The target is the 4'-phosphopantetheinyl transferase psf-1 from Intestinibacter bartlettii.

Target sequence: MNQKENIYVLIPKQNEEINLKDLEKFLKILPKERVKKYYAYVKELDKKNCILSYLLLCYILNKDYDIFITPKFKYGKNKKPYFENIKKLYFNLSHSNNKIAGAVSDCNIGIDIQEQRKISKSMIKRVLNEKELDDYLSYTKEIERKKCFCRLWTIKESEIKRRGSSVLVDLKQIEKDNIKNIETFEIKDFCISISSEEYKEFNLIQISTESLLNYFERGTLCLNTNK

Starting binder sequence: MRRRLSREELARAVEQLLRSLYYGQTDFYYSHSYIFYILDFMEENDLSFDEFDELAEEVLRENFGEHDGLIALIIRAFRELVAE

The two are predicted to dock like this:
């Protein structure tokens, strides 16, 4: 078991605009089922995230594990994706708007990224148990309440994603103190949490969209390694 | 410039939203994060929960037969989390 592993977050640079056409050249490396999903998405952002999340996963496999084959997926009971053609490794992906988080580990994991946002009082009461709600309400400033909810949301979601649980799971029942291994990274306007089956020290690595695309444009794609 | 979508246009937009949620769930395994996509859609179109729910049920019945059990599950989970 490797105790030091990485979380990658793909964040566009402030003035970076990647055209959808610039990404479409990478469709040829995606598995056919993912290309079908790409065309099924309507919003441009969803189409971008479909391509970029797959490239990010390939990047992690290349950089951290020296694996240069393109991953193929199978799906569990509740549609959690897992590797079909890569053994003894687990992955999980998440995105919030144009930010994409991903990790690959030698143990089962769940990752969640969430940008701060307004949440209705009724939804807060449905997600937070009484103790968590008291903590949330102890803050008087709106920005601190947004951070608190964002943190708790990613903690709960990362654990549910690690378990591969149904979308019907009651979020109130997921409590930080009952999670075996959880790590949370709070960034100015978003949060990332990762839950892992085994203890890990995760490093957070930020990568730009430009850097990711440059990596693959140089012909370092998994399928192009003929040696 | 800004005009309200007709009922027919909204139904098509809801269908597109639900298809995107289906594929997003199988790509990313959103768990409960699909909720924010629905809430953003409702805000963009000035829809109440009841209006969205009625449209989603119509769209689900007409376009997503029994083969789209995941979409039905997502809508059920959304109701349980945001109803009231």

All structures and changes in binding described here are computer predictions, with no laboratory measurement behind them.

The first mutant changes the binder's Glu80 to Asn, and predicted binding is unchanged. Glu80, in helix 4, has a backbone hydrogen bond with the target's Arg126, whereas Asn only grazes Arg126 and Leu168. Neither that bond nor the negative charge seems to matter much, and the starting design remains the parent.

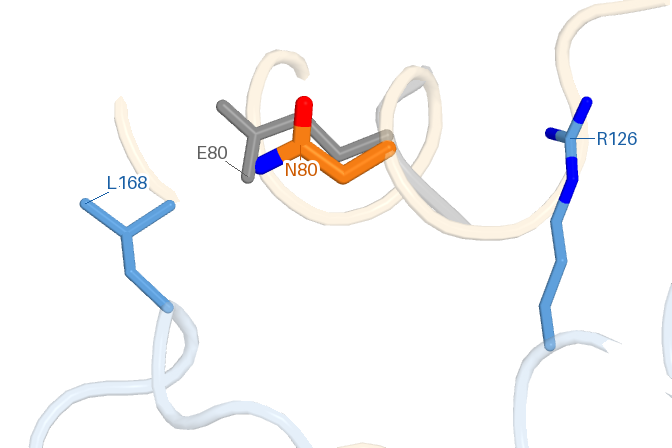
Glu80 to Asn beside the target's Arg126 and Leu168, with the old side chain in gray, the new one in orange and target residues in blue. These views use one predicted model apiece and draw its polar contacts as dashes; the text follows the consensus of the predictions, so the two can differ.

Replacing Tyr37 with Gly in helix 2 leaves computed binding about level. The tyrosine lies against the target's His95 and hydrogen bonds to it, while glycine has no lasting contact. The binder's His32 also loses its contacts with the target's Ile160 and the Val169 backbone, but its Phe28 gains a backbone hydrogen bond with the target's Lys161. That gain may offset the losses, or the tyrosine may simply contribute little. The parent stays.

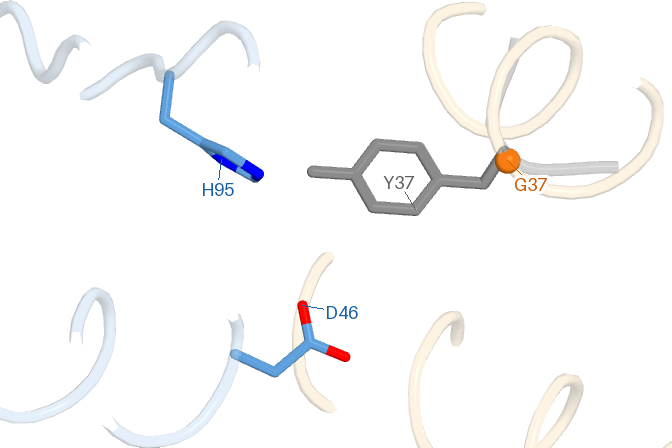
Tyr37 to Gly, with the target's Asp46 and His95.

With Tyr30 to His, in the loop between helices 1 and 2, the mutant ranks about the same and is set aside. Tyr30 also rests on the target's His95 and hydrogen bonds to it, and the smaller histidine only brushes His95 and Glu157. Either tyrosine can therefore be replaced singly at little apparent cost, although this says nothing about losing both.

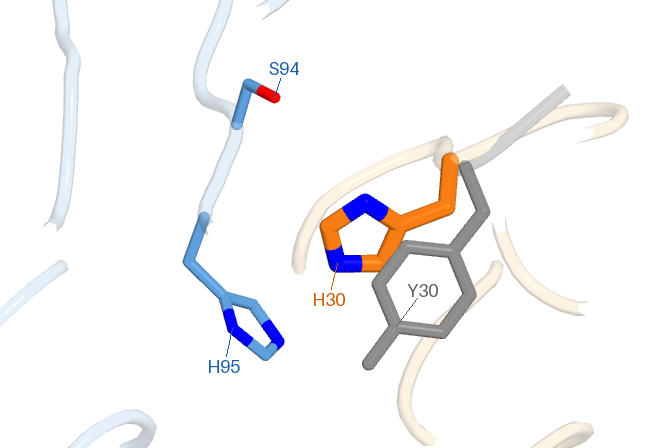
Tyr30 to His, near the target's Ser94 and His95.

Glu84 to Asp, at the binder's C-terminus, has no clear effect on predicted affinity. The glutamate forms a salt bridge with the target's Arg126, but the shorter aspartate makes only glancing contact with Ser122 and Arg126. The binder's His32 also stops packing on the target's Ile160. A salt bridge at a chain end is often mobile and exposed to water, which could explain why this one is dispensable. The replacement is not kept.

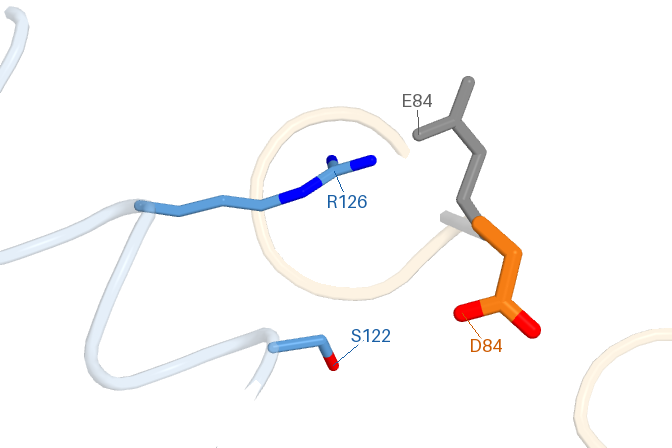
Glu84 to Asp, with the target's Ser122 and Arg126.

When Asp27 in helix 1 is changed to Ile, computed binding goes up. The aspartate looks well matched, with salt bridges to the target's Arg34 and Lys37 and a hydrogen bond to its Tyr41. Isoleucine gives these up and packs against the same residues. Arginine and lysine have long hydrocarbon stems, so together with a tyrosine ring they can offer a nonpolar surface, which may suit isoleucine better than a charge that must shed water.

Other contacts shift too and may contribute. The binder's Gln25 gains a hydrogen bond to the backbone of the target's Asn78, and the backbone bond between binder Phe28 and target Lys161 appears, while the one between binder Tyr23 and target Tyr41 is lost. This mutant becomes the parent.

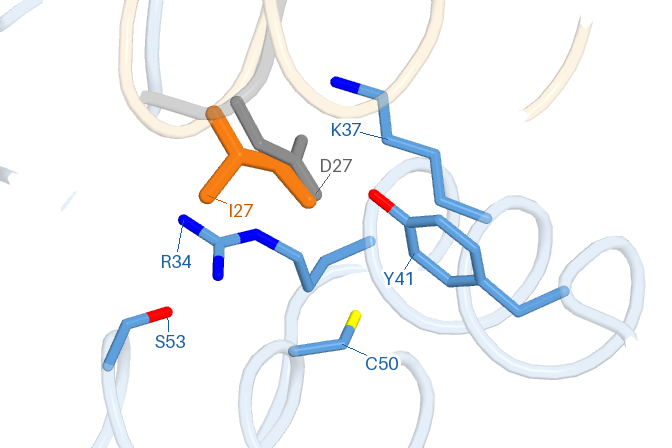
Asp27 to Ile among the target's Arg34, Lys37, Tyr41, Cys50 and Ser53.

Predicted affinity falls with Ser31 to Asp, in the loop before helix 2. The serine hydrogen bonds to the target's Glu157, whereas aspartate puts a negative charge close to that negative side chain. Trading a hydrogen bond for repulsion is the likely cause. The binder also loses the bond from its Gln25 to the target's Asn78 and the packing of its Tyr34 on the target's Val167. Ser31 is retained.

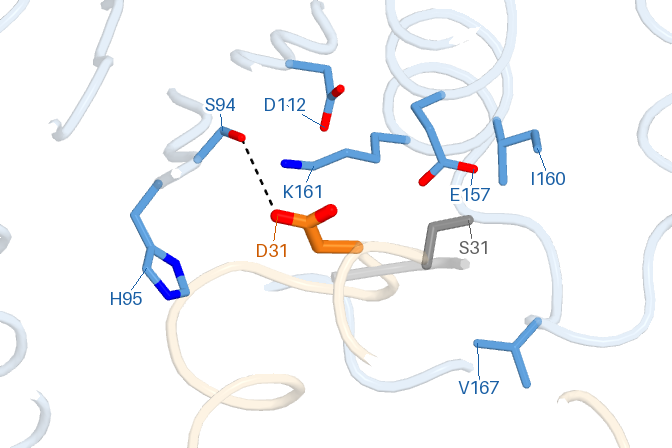
Ser31 to Asp, with target residues including Asp112, Glu157 and Lys161.

Glu80 to Asp ranks level with the parent and is not carried forward. The backbone hydrogen bond with the target's Arg126 survives the shortening of the side chain. Since asparagine is also neutral in its effect, this position seems to depend little on side-chain length or charge.

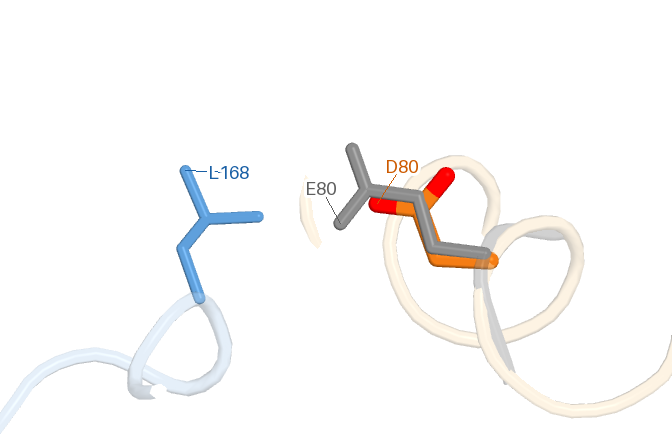
Glu80 to Asp, next to the target's Leu168.

Changing Asp40 to Glu in helix 2 reduces predicted binding, so the parent keeps its aspartate. Asp40 makes a salt bridge with the target's Arg117, while glutamate, despite having the same charge, only skims Arg117 and Asn97. The extra methylene probably carries the carboxylate out of position. Even a conservative replacement can be costly when an ion pair depends on geometry.

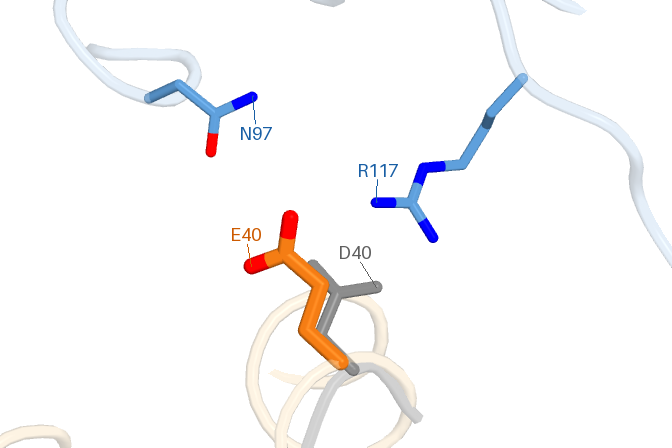
Asp40 to Glu, with the target's Asn97 and Arg117.

Ala83 to Glu, in the binder's tail, leaves predicted affinity essentially where it is. Both residues hydrogen bond with the target's Arg126 through the backbone, and the added carboxylate forms no salt bridge. The binder's Ile35 picks up a contact with the target's Trp153, without evident benefit. The parent is unchanged.

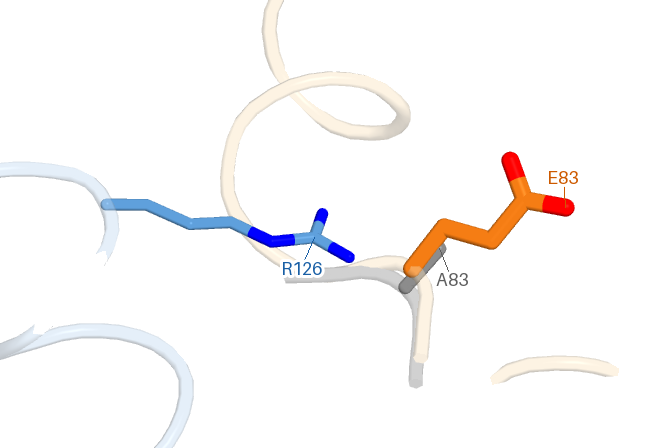
Ala83 to Glu, beside the target's Arg126.

The mutant carrying Leu70 to Lys, in helix 4, ranks worse and is dropped. Leucine scarcely reaches the target's Lys79, whereas the new lysine lies against it, so the added contact brings positive charges together. That may be the cost, as may the loss of a nonpolar side chain that could support the binder's fold. The binder's Gln25 also loses its bond to the target's Asn78, although its Ser20 gains one to the target's Asp46.

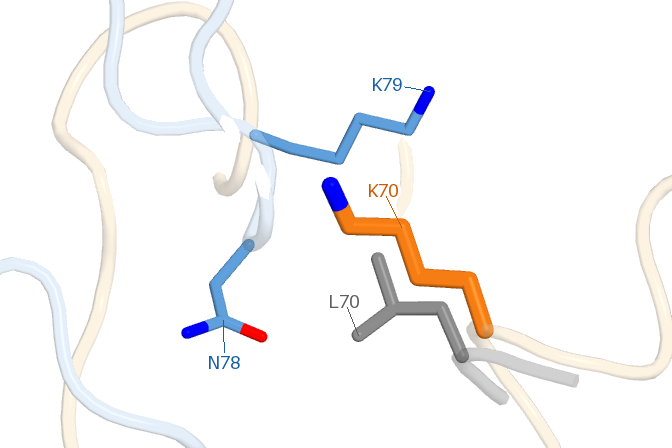
Leu70 to Lys, with the target's Asn78 and Lys79.

Ala77 to Val, further along helix 4, improves predicted binding. Both side chains pack on the target's Val167, and the larger valine plausibly covers this hydrophobic residue more fully. The contacts alone do not explain the gain, however, since the other changes are losses: binder His32 from the backbone of target Val169, binder Tyr34 from target Val167, and binder Arg76 from target Leu168. The mutant, now carrying Ile27 and Val77, becomes the parent.

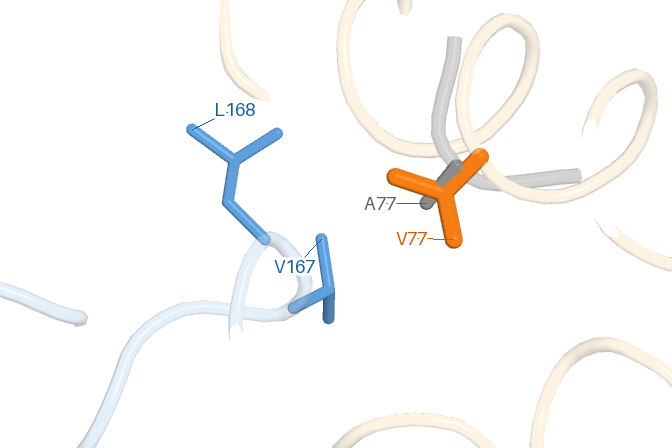
Ala77 to Val, against the target's Val167 and Leu168.

With Tyr23 to Pro in helix 1, computed binding goes down sharply. The tyrosine spreads across the target's Lys37, Ala40 and Tyr41. The mutant cannot be placed on the target with confidence, so no new contacts can be described. Proline removes the aromatic ring and also lacks the backbone NH that a helix uses for hydrogen bonding, and either effect could be responsible. Tyr23 stays.

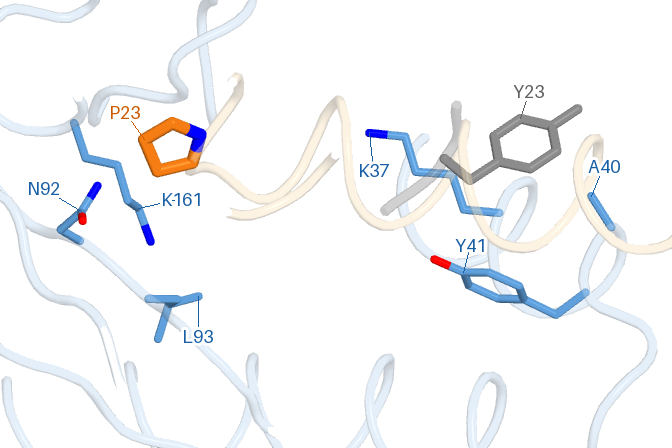
Tyr23 to Pro, with the mutant laid onto the parent's pose near target residues including Lys37, Ala40 and Tyr41.

Phe28 to Tyr, at the end of helix 1, lowers predicted affinity. The phenylalanine nestles among the target's Asn49, Ser53, Leu93, Ser94 and His95, and has a backbone hydrogen bond with its Lys161. Tyrosine keeps only the Leu93 contact, suggesting that the site cannot accommodate the hydroxyl without moving the ring. The binder's Tyr30 loses its hydrogen bond to the target's His95, and its Tyr37 loses the one to the His95 backbone while gaining one to the target's Asp46. The parent keeps Phe28.

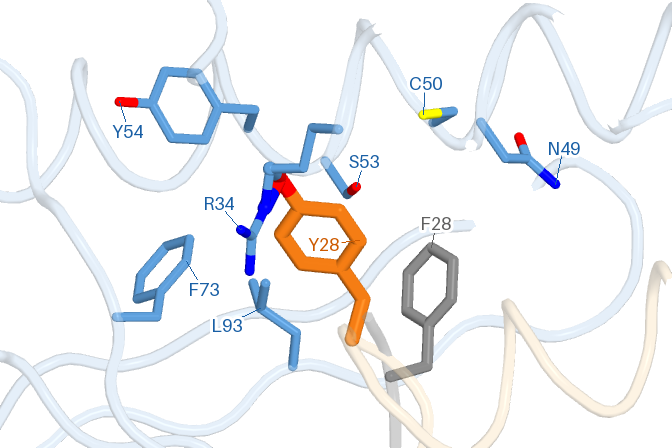
Phe28 to Tyr, surrounded by target residues including Asn49, Cys50, Ser53 and Leu93.

Ala83 to Glu, made this time in the parent containing Val77, again leaves predicted binding unchanged and is not adopted. The backbone hydrogen bond with the target's Arg126 persists, while the binder's Leu81 slips away from the target's Leu171. In both backgrounds, a negative charge near the arginine brings no clear advantage.

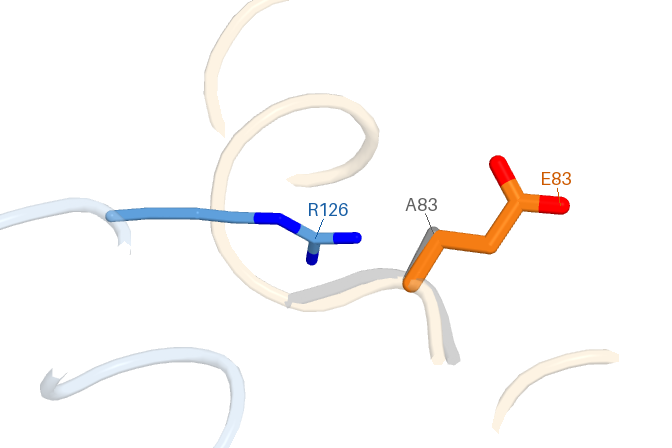
Ala83 to Glu in the Val77 background, with the target's Arg126.

After Gln16 to His in helix 1, the mutant ranks much as the parent does. Either side chain rests on the target's Val42, so the imidazole seems to serve as well as the amide. The binder's Tyr29 gains a contact with the target's Lys79 to no clear effect, and Gln16 is kept.

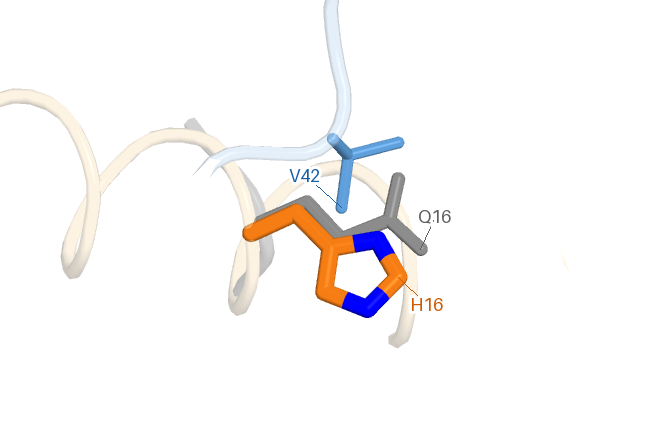
Gln16 to His, against the target's Val42.

The best design overall combines Asp27 to Ile with Ala77 to Val. It ranks far better than the starting design, and its interface is predicted with confidence.

Final binder sequence: MRRRLSREELARAVEQLLRSLYYGQTIFYYSHSYIFYILDFMEENDLSFDEFDELAEEVLRENFGEHDGLIALIIRVFRELVAE

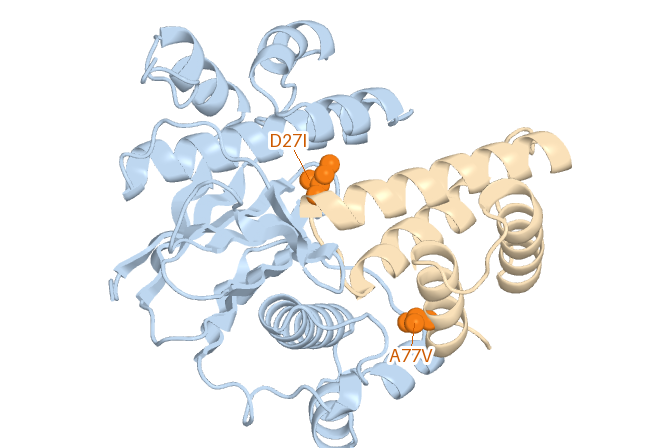
The final complex, with the target in pale blue, the binder in pale orange and the side chains of Ile27 and Val77 as orange spheres.

For this target, the predictions favor nonpolar packing combined with precisely placed polar groups. On the binder, that means isoleucine at position 27, against the target's Arg34, Lys37, Tyr41 and Cys50, and valine at position 77, against its Val167. They also favor keeping Phe28 in its snug site by the target's Leu93, Tyr23 across its Lys37, Ala40 and Tyr41, the Ser31 hydroxyl at its Glu157, and the short Asp40 side chain at its Arg117.

The binder's Tyr29, His32 and Phe36 also make extensive modelled contacts, around the target's Lys161, Glu157 and Trp153 respectively, but their importance is untested. Binder positions 16, 30, 37, 80, 83 and 84 tolerate the single replacements tried without a clear gain or loss.

The predictions argue against proline at binder position 23, a hydroxyl on the ring at 28, a longer acid at 40, a negative charge at 31 facing the target's Glu157, and lysine at 70 beside the target's Lys79.